Scientist: The target is the universal stress protein UspA3 from Methanosarcinaceae: MEAINFKKIMVATDGSPCSGLVAEKGIELARLSGGKVYAVYVVSTAYLAPINGDSFPMSVDPYWESIHEAWDKQGHEAVNSVKSLGEMKGINVEPVLLEGNPAEELIRYAEEEKMDIVVMGTLGKTGLDRLLLGSVAENLVRHSKVPVMVVRDKCDI
The starting minibinder is: PIGFQPEDVDGEDIVFLLRPDEETGKYYRGPSIPLSEFKKQVQELLKEYASENPNWEEIDVEVQ

The two are predicted to dock like this:
Amino acid sequence: MEAINFKKIMVATDGSPCSGLVAEKGIELARLSGGKVYAVYVVSTAYLAPINGDSFPMSVDPYWESIHEAWDKQGHEAVNSVKSLGEMKGINVEPVLLEGNPAEELIRYAEEEKMDIVVMGTLGKTGLDRLLLGSVAENLVRHSKVPVMVVRDKCDI
Amino acid sequence: PIGFQPEDVDGEDIVFLLRPDEETGKYYRGPSIPLSEFKKQVQELLKEYASENPNWEEIDVEVQ
């Protein structure tokens, strides 16, 4: 078995207020390994999924245009926040925005870019013998060929 | 698929192996190492994952 060398660490962030703890863990792993962090946010396109072949054209619905702008802005803020945390600790962080189904895009990107590990959060705190996984995190744990580290959030706010 | 789950134990980050069972949908938590030793010890930890006689404990996982 080849030695695992965590040089390429993917931090999947959803931009939530508690996502900083997940980023800190990924950055610490990079510090310990001498690696680089790839901060990844997926702008979900689930709102474009057709229902019986129908979909909303973005150009004719100002509410959809506003929603896309907000998600794009949230994505940029999320990955840049991880980059700022990395800079404070001397770790190189590359921000990455993807578009699509979150679980599918995270799995695809991690494999294509040959990430050594994906770091992502759970949905809060339970006892030591209990986890609360989001559907994206569960999907990656079950289906990703790249190892996945799931980090309990600590949300003080 | 290989999972890891860190926990704070007495002020130290301890990383547990986490394994889903595809047939039952249950999750198991395996042996652990300190995060500070992750690079040095993860290969030994993964030998436990590949072992035919692992000491795994079922863990309750809720999905939302």
């Amino acid at each position: 078995m080849e030695a695992i060398n965590f040089k390429k660490i993917m931090v999947a962030t959803d931009g939530s207020p508690c996502s900083g703890l997940v980023a800190e863990k990924g950055i610490e792993l990079a510090r310990l390994s001498g690696g680089k962090v790839y901060a990844v946010y997926v702008v979900s396109t689930a709102y474009l999924a057709p229902i019986n072949g129908d979909s909303f054209p973005m150009s004719v619905d100002p509410y959809w245009e506003s929603i896309h702008e907000a998600w794009d802005k949230q994505g940029h803020e999320a990955v840049n926040s991880v980059k700022s945390l990395g800079e404070m600790k001397g770790i190189n962080v590359e921000p990455v925005l993807l578009e699509g189904n979150p679980a599918e895009e995270l799995i695809r990107y991690a494999e294509e870019e040959k990430m050594d590990i994906v770091v992502m959060g759970t949905l809060g705190k339970t006892g030591l013998d209990r986890l609360l996984l989001g559907s994206v995190a569960e999907n990656l744990v079950r289906h990703s060929k790249v190892p996945v580290m799931v980090v309990r959030d600590k949300c003080d706010i | 698929p290989i999972g890891f789950q860190p926990e704070d134990v007495d002020g130290e980050d301890i990383v547990f192996l986490l394994r889903p069972d595809e047939e039952t949908g249950k999750y198991y938590r395996g042996p652990s190492i300190p995060l500070s030793e992750f690079k040095k010890q993860v290969q030994e930890l993964l030998k436990e994952y590949a072992s035919e006689n692992p000491n795994w404990e079922e863990i309750d996982v809720e999905v939302q």

Colleague: Every structure and outcome here is computed, with no binding measured.

Scientist: The first round gives the binder lysine in place of Pro1, glutamate in place of Phe4 and aspartate in place of Glu7. What happens?

Colleague: Predicted affinity decreases, so the start remains the running best. The binder shifts, and all three positions lose their contacts. Phe4, in the first strand, lay against target Ile117, Pro147 and Met149, a nonpolar patch that probably disfavors a charge. Glu7 had a salt bridge to target Arg152.

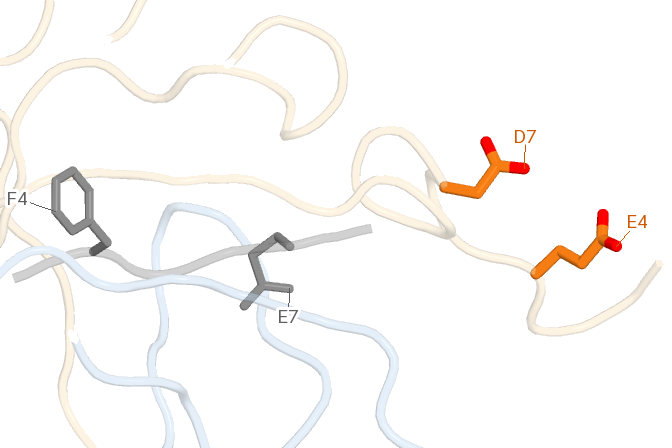
Glutamate in place of Phe4 and aspartate in place of Glu7, with the old binder overlaid on the new pose; old side chains are gray, new ones orange, and target residues, too distant to appear here, blue. Dashes in these pictures mark polar contacts in a single prediction; the description keeps to bonds found in a majority of the models.

Scientist: What about valine in place of Ile2, leucine in place of Pro6 and serine in place of Lys39?

Colleague: This is a better predicted binder and becomes the running best. Val2 keeps isoleucine's contacts. Leu6 reaches target Lys25 as well as Met149 and Val151, and hydrogen-bonds to the backbone of target Val150, plausibly because it has the amide hydrogen proline lacks. In the helix, Ser39 removes a positive charge near target Lys7. Any of these could contribute.

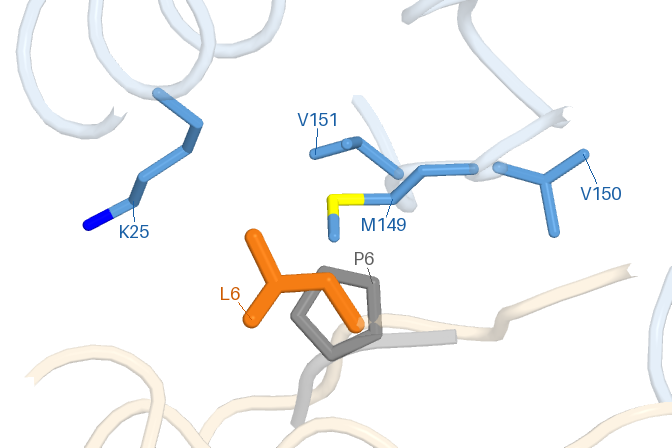
Leucine in place of Pro6, with target Lys25, Met149, Val150 and Val151.

Scientist: And glutamine in place of Leu35, alanine in place of Leu46 and tryptophan in place of Val61?

Colleague: Predicted affinity decreases sharply, leaving no reliable model of the complex. The helix leucines touched target Leu32 and, faintly, Ile4. Val61, in the fourth strand, nestled against target Leu131 and Leu133, where tryptophan may be too bulky.

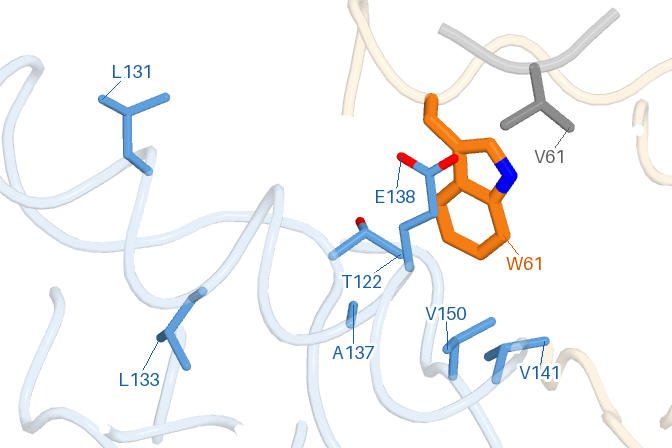
Tryptophan in place of Val61, with target Leu131, Leu133, Glu138 and Val141.

Scientist: Suppose we put glutamate in place of Lys26, glutamate in place of Asp60 and arginine in place of Gln64.

Colleague: That is a far poorer predicted binder, with its placement uncertain. Lys26 only grazed the target, but Asp60 formed a salt bridge with target Arg130, and Asp60 and Gln64 paired with the backbone of target Leu131 and Leu133. The mutations may unsettle that pairing.

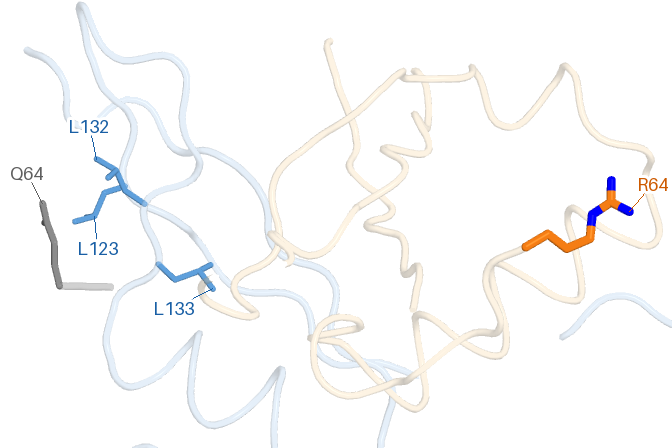
Arginine in place of Gln64, laid onto the earlier pose, with target Leu123, Leu132 and Leu133.

Scientist: How about phenylalanine in place of Leu35, aspartate in place of Ser51 and proline in place of Asp60?

Colleague: Again predicted affinity decreases steeply, and no dependable arrangement emerges. Leu35 touched target Leu32, while Ser51 had no lasting contact. Proline can neither form Asp60's salt bridge nor donate a backbone hydrogen bond, making it a suspect, though an unproven one.

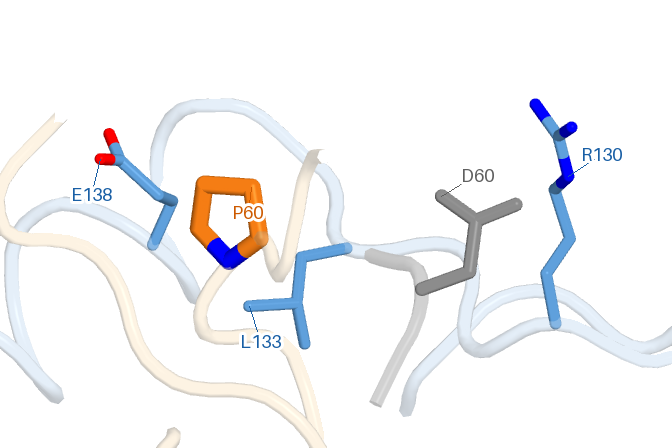
Proline in place of Asp60, laid onto the earlier pose, with target Arg130, Leu133 and Glu138.

Scientist: Next come phenylalanine in place of Gln5, leucine in place of Tyr27 and methionine in place of Lys40.

Colleague: Predicted affinity is about the same, so the running best stands. Phe5 adds target Arg152 to glutamine's contacts with Leu131 and Val150. In the third strand, Leu27 loses tyrosine's hydrogen bond to target Arg142 and only skims the surface. Met40 makes no lasting contact. Gains and losses may cancel.

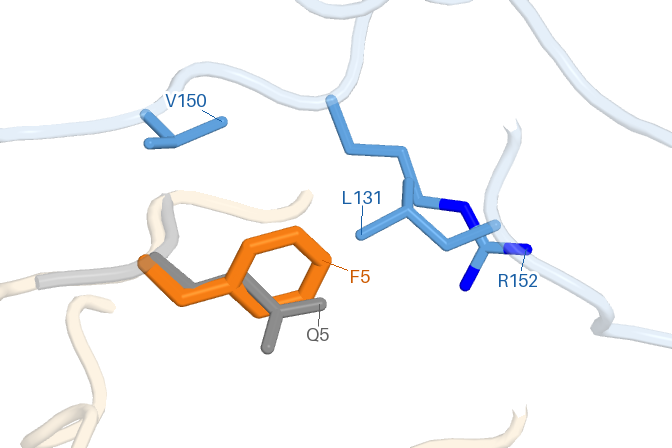
Phenylalanine in place of Gln5, with target Leu131, Val150 and Arg152.

Scientist: What follows from isoleucine in place of Leu18, phenylalanine in place of Glu62 and leucine in place of Gln64?

Colleague: A much poorer predicted binder, which cannot be placed with confidence. Leu18 touched target Leu131, and Glu62 formed a salt bridge with target Arg130 that phenylalanine cannot make. Both Gln64 replacements have now accompanied large losses, but neither came alone.

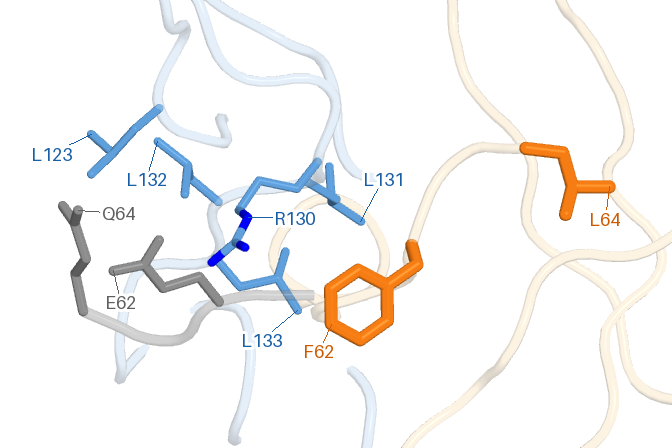
Leucine in place of Gln64 and phenylalanine in place of Glu62, laid onto the earlier pose, with target Leu123, Arg130 and Leu131 to Leu133.

Scientist: And serine in place of Gly3, tryptophan in place of Tyr27 and asparagine in place of Gln43?

Colleague: Predicted affinity increases, and all three join the running best. Trp27 gives up the hydrogen bond to target Arg142 but spreads across Leu133, Glu138 and Val141, a surface that may suit a broad ring. Ser3 also reaches target Val141, Asn43 hydrogen-bonds to the backbone of target Ile4, and binder Glu22 gains a salt bridge to Arg142. The credit can't be divided.

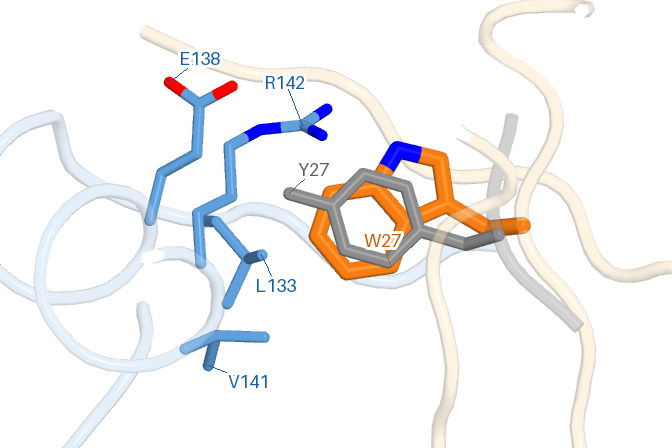
Tryptophan in place of Tyr27, with target Leu133, Glu138, Val141 and Arg142.

Scientist: What about aspartate in place of Glu7 with tyrosine in place of Phe38?

Colleague: The pair makes a poorer predicted binder. Asp7 keeps the salt bridge to target Arg152 but fits less closely against it. In the helix, Tyr38 still touches target Phe6 but trades Met149 for Leu29. The shorter acid or a hydroxyl in nonpolar surroundings could be responsible.

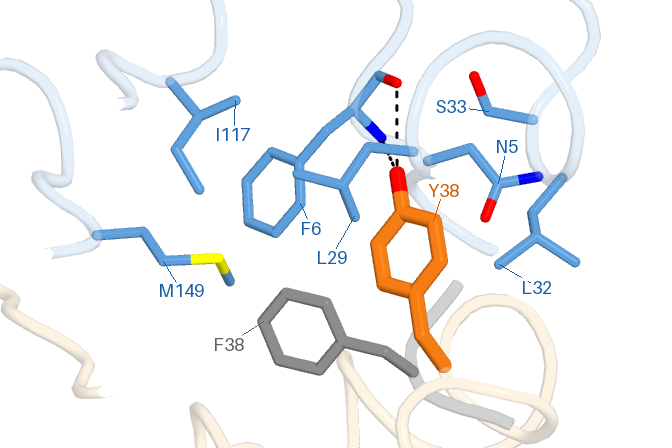
Tyrosine in place of Phe38, with target Phe6, Leu29, Ile117 and Met149.

Scientist: How do leucine in place of Gln5 and glutamate in place of Asp8 fare?

Colleague: Predicted affinity increases, giving a new running best. Leu5 meets target Leu131 and Val150 as glutamine did, probably matching their greasy side chains better. Glu8 merely brushes target Lys154, and binder Leu6 gains a backbone hydrogen bond to target Arg152.

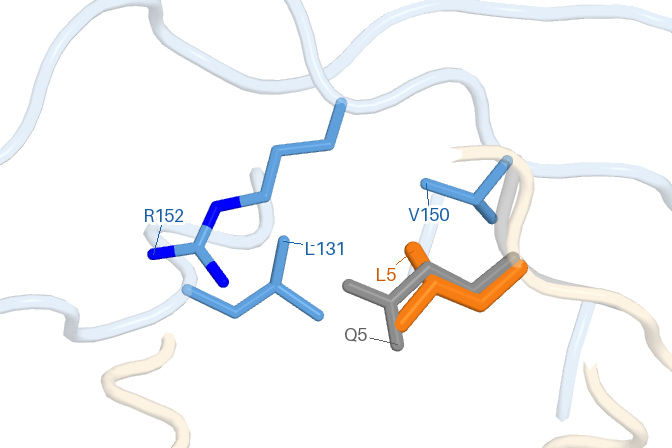
Leucine in place of Gln5, with target Leu131, Val150 and Arg152.

Scientist: Now isoleucine in place of Phe4, phenylalanine in place of Val15 and arginine in place of Leu18?

Colleague: Predicted affinity decreases greatly. Ile4 loses the ring's contacts with target Ile117 and Met149, and the backbone bond to Val150. In the second strand, Phe15 loses valine's contact with Met149, and Arg18 finds no partner. Uncovering this nonpolar patch is a likely cause.

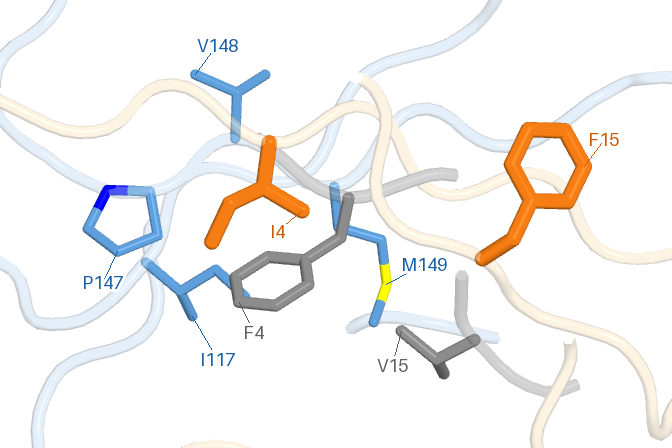
Isoleucine in place of Phe4 and phenylalanine in place of Val15, with target Ile117, Pro147, Val148 and Met149.

Scientist: And aspartate in place of Ser36 with lysine in place of Ser39?

Colleague: Predicted affinity hardly changes, and neither is kept. Asp36 grazes target Leu32 as serine did, while Lys39 rests against target Phe6. Since lysine returns without evident cost, its removal may not explain the earlier gain.

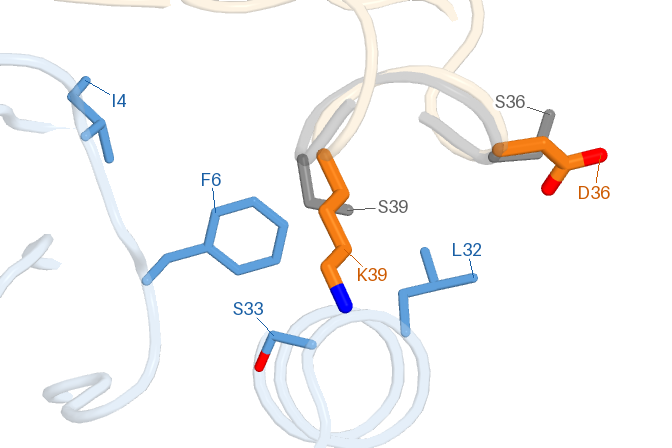
Lysine in place of Ser39 and aspartate in place of Ser36, with target Ile4, Phe6, Leu32 and Ser33.

Scientist: What about tyrosine in place of both Gln41 and Glu44?

Colleague: It is a comparable predicted binder, so the running best stays. Neither helix position had a lasting target contact, and only Tyr44 gains one, with target Met1. Rings at this fringe seem to add little.

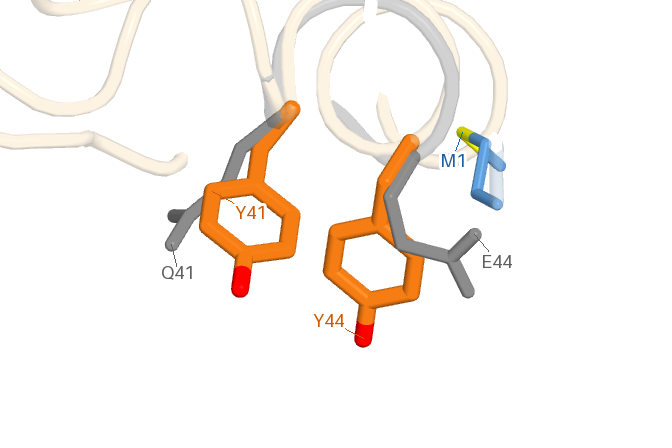
Tyrosine in place of Glu44 and Gln41, with target Met1.

Scientist: Then methionine in place of Leu35, phenylalanine in place of Asn43 and isoleucine in place of Val61?

Colleague: Predicted affinity decreases. Met35 sits closer than leucine to target Lys25, Glu28 and Leu29, and Ile61 keeps valine's contacts. However, Phe43 trades target Ile4 for Met1, and binder Leu5 loses target Leu131. Those losses may outweigh the gains.

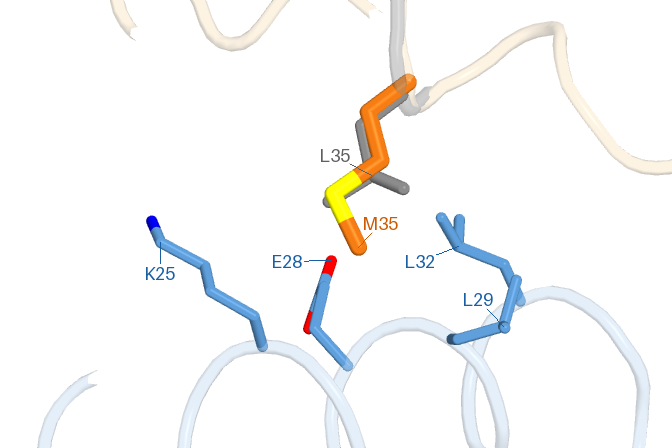
Methionine in place of Leu35, with target Lys25, Glu28, Leu29 and Leu32.

Scientist: And tyrosine in place of Phe4 with tryptophan in place of Phe38?

Colleague: This is a poorer predicted binder, which the contacts don't explain. Tyr4 retains phenylalanine's partners, and Trp38 adds target Ile4 to Phe6, Leu29 and Met149. Perhaps these sites dislike larger, more polar rings.

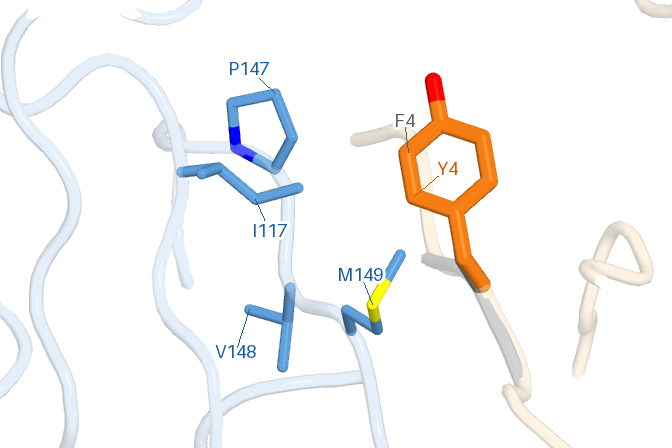
Tyrosine in place of Phe4, with target Ile117, Pro147, Val148 and Met149.

Scientist: How about proline in place of Ser3, glutamate in place of Asn43 and alanine in place of Val63?

Colleague: Predicted affinity decreases, although the three still touch target Val141, Ile4 and Glu138, respectively. Binder Pro1 gains contacts, but Val2 loses its backbone hydrogen bond to target Val148, so Pro3 may distort the first strand.

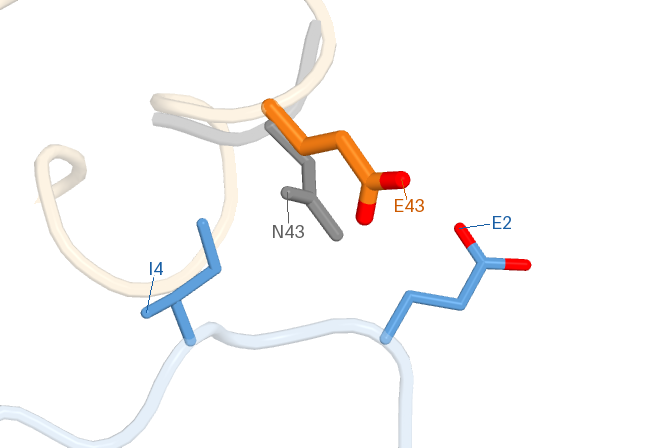
Glutamate in place of Asn43, with target Glu2 and Ile4.

Scientist: What about serine in place of Pro1, arginine in place of Ile14 and phenylalanine in place of Leu35?

Colleague: Predicted affinity is essentially unchanged, and the running best holds. Ser1 hydrogen-bonds to the backbone of target Lys145, Arg14 stays clear of the target, and Phe35 reaches target Lys25, Glu28, Leu29 and Met149. Phenylalanine is tolerated here, which strengthens the earlier suspicion of Pro60.

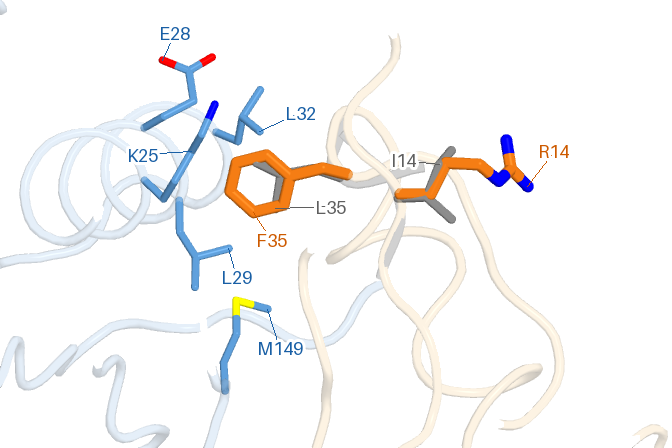
Phenylalanine in place of Leu35 and arginine in place of Ile14, with target Lys25, Glu28, Leu29, Leu32 and Met149.

Scientist: Which design is best overall?

Colleague: The one carrying Val2, Ser3, Leu5, Leu6, Glu8, Trp27, Ser39 and Asn43. It is a far better predicted binder than the start, with a confidently modelled interface: PVSFLLEEVDGEDIVFLLRPDEETGKWYRGPSIPLSEFSKQVNELLKEYASENPNWEEIDVEVQ

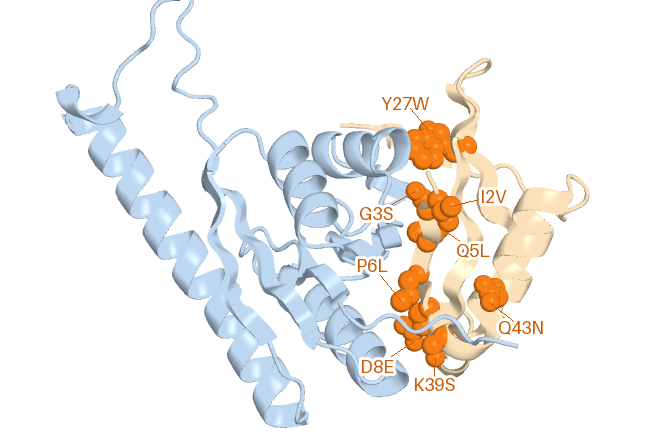
The final complex, with the target pale blue, the binder pale orange and side chains that differ from the start as orange spheres.

Scientist: So what does this target want?

Colleague: The predictions favor backbone pairing along two stretches: the binder's first strand with target Val148 to Arg152, and binder Asp60 to Gln64 with target Leu131 to Leu133. Nonpolar side chains fill in around them: Phe4, Val15 and Phe38 around target Met149, leucines at 5 and 6, a compact Val61, and the broad Trp27 over target Leu133 and Val141. Binder acids meet the target's bases, Glu7 at Arg152, Asp13 at Lys25, and Asp60 and Glu62 at Arg130.

With the caution that mutations always came in groups, the predictions argue against proline in the pairing strands, replacing Phe4 or Phe38, shortening Glu7, and altering the binder's end from Asp60 to Gln64.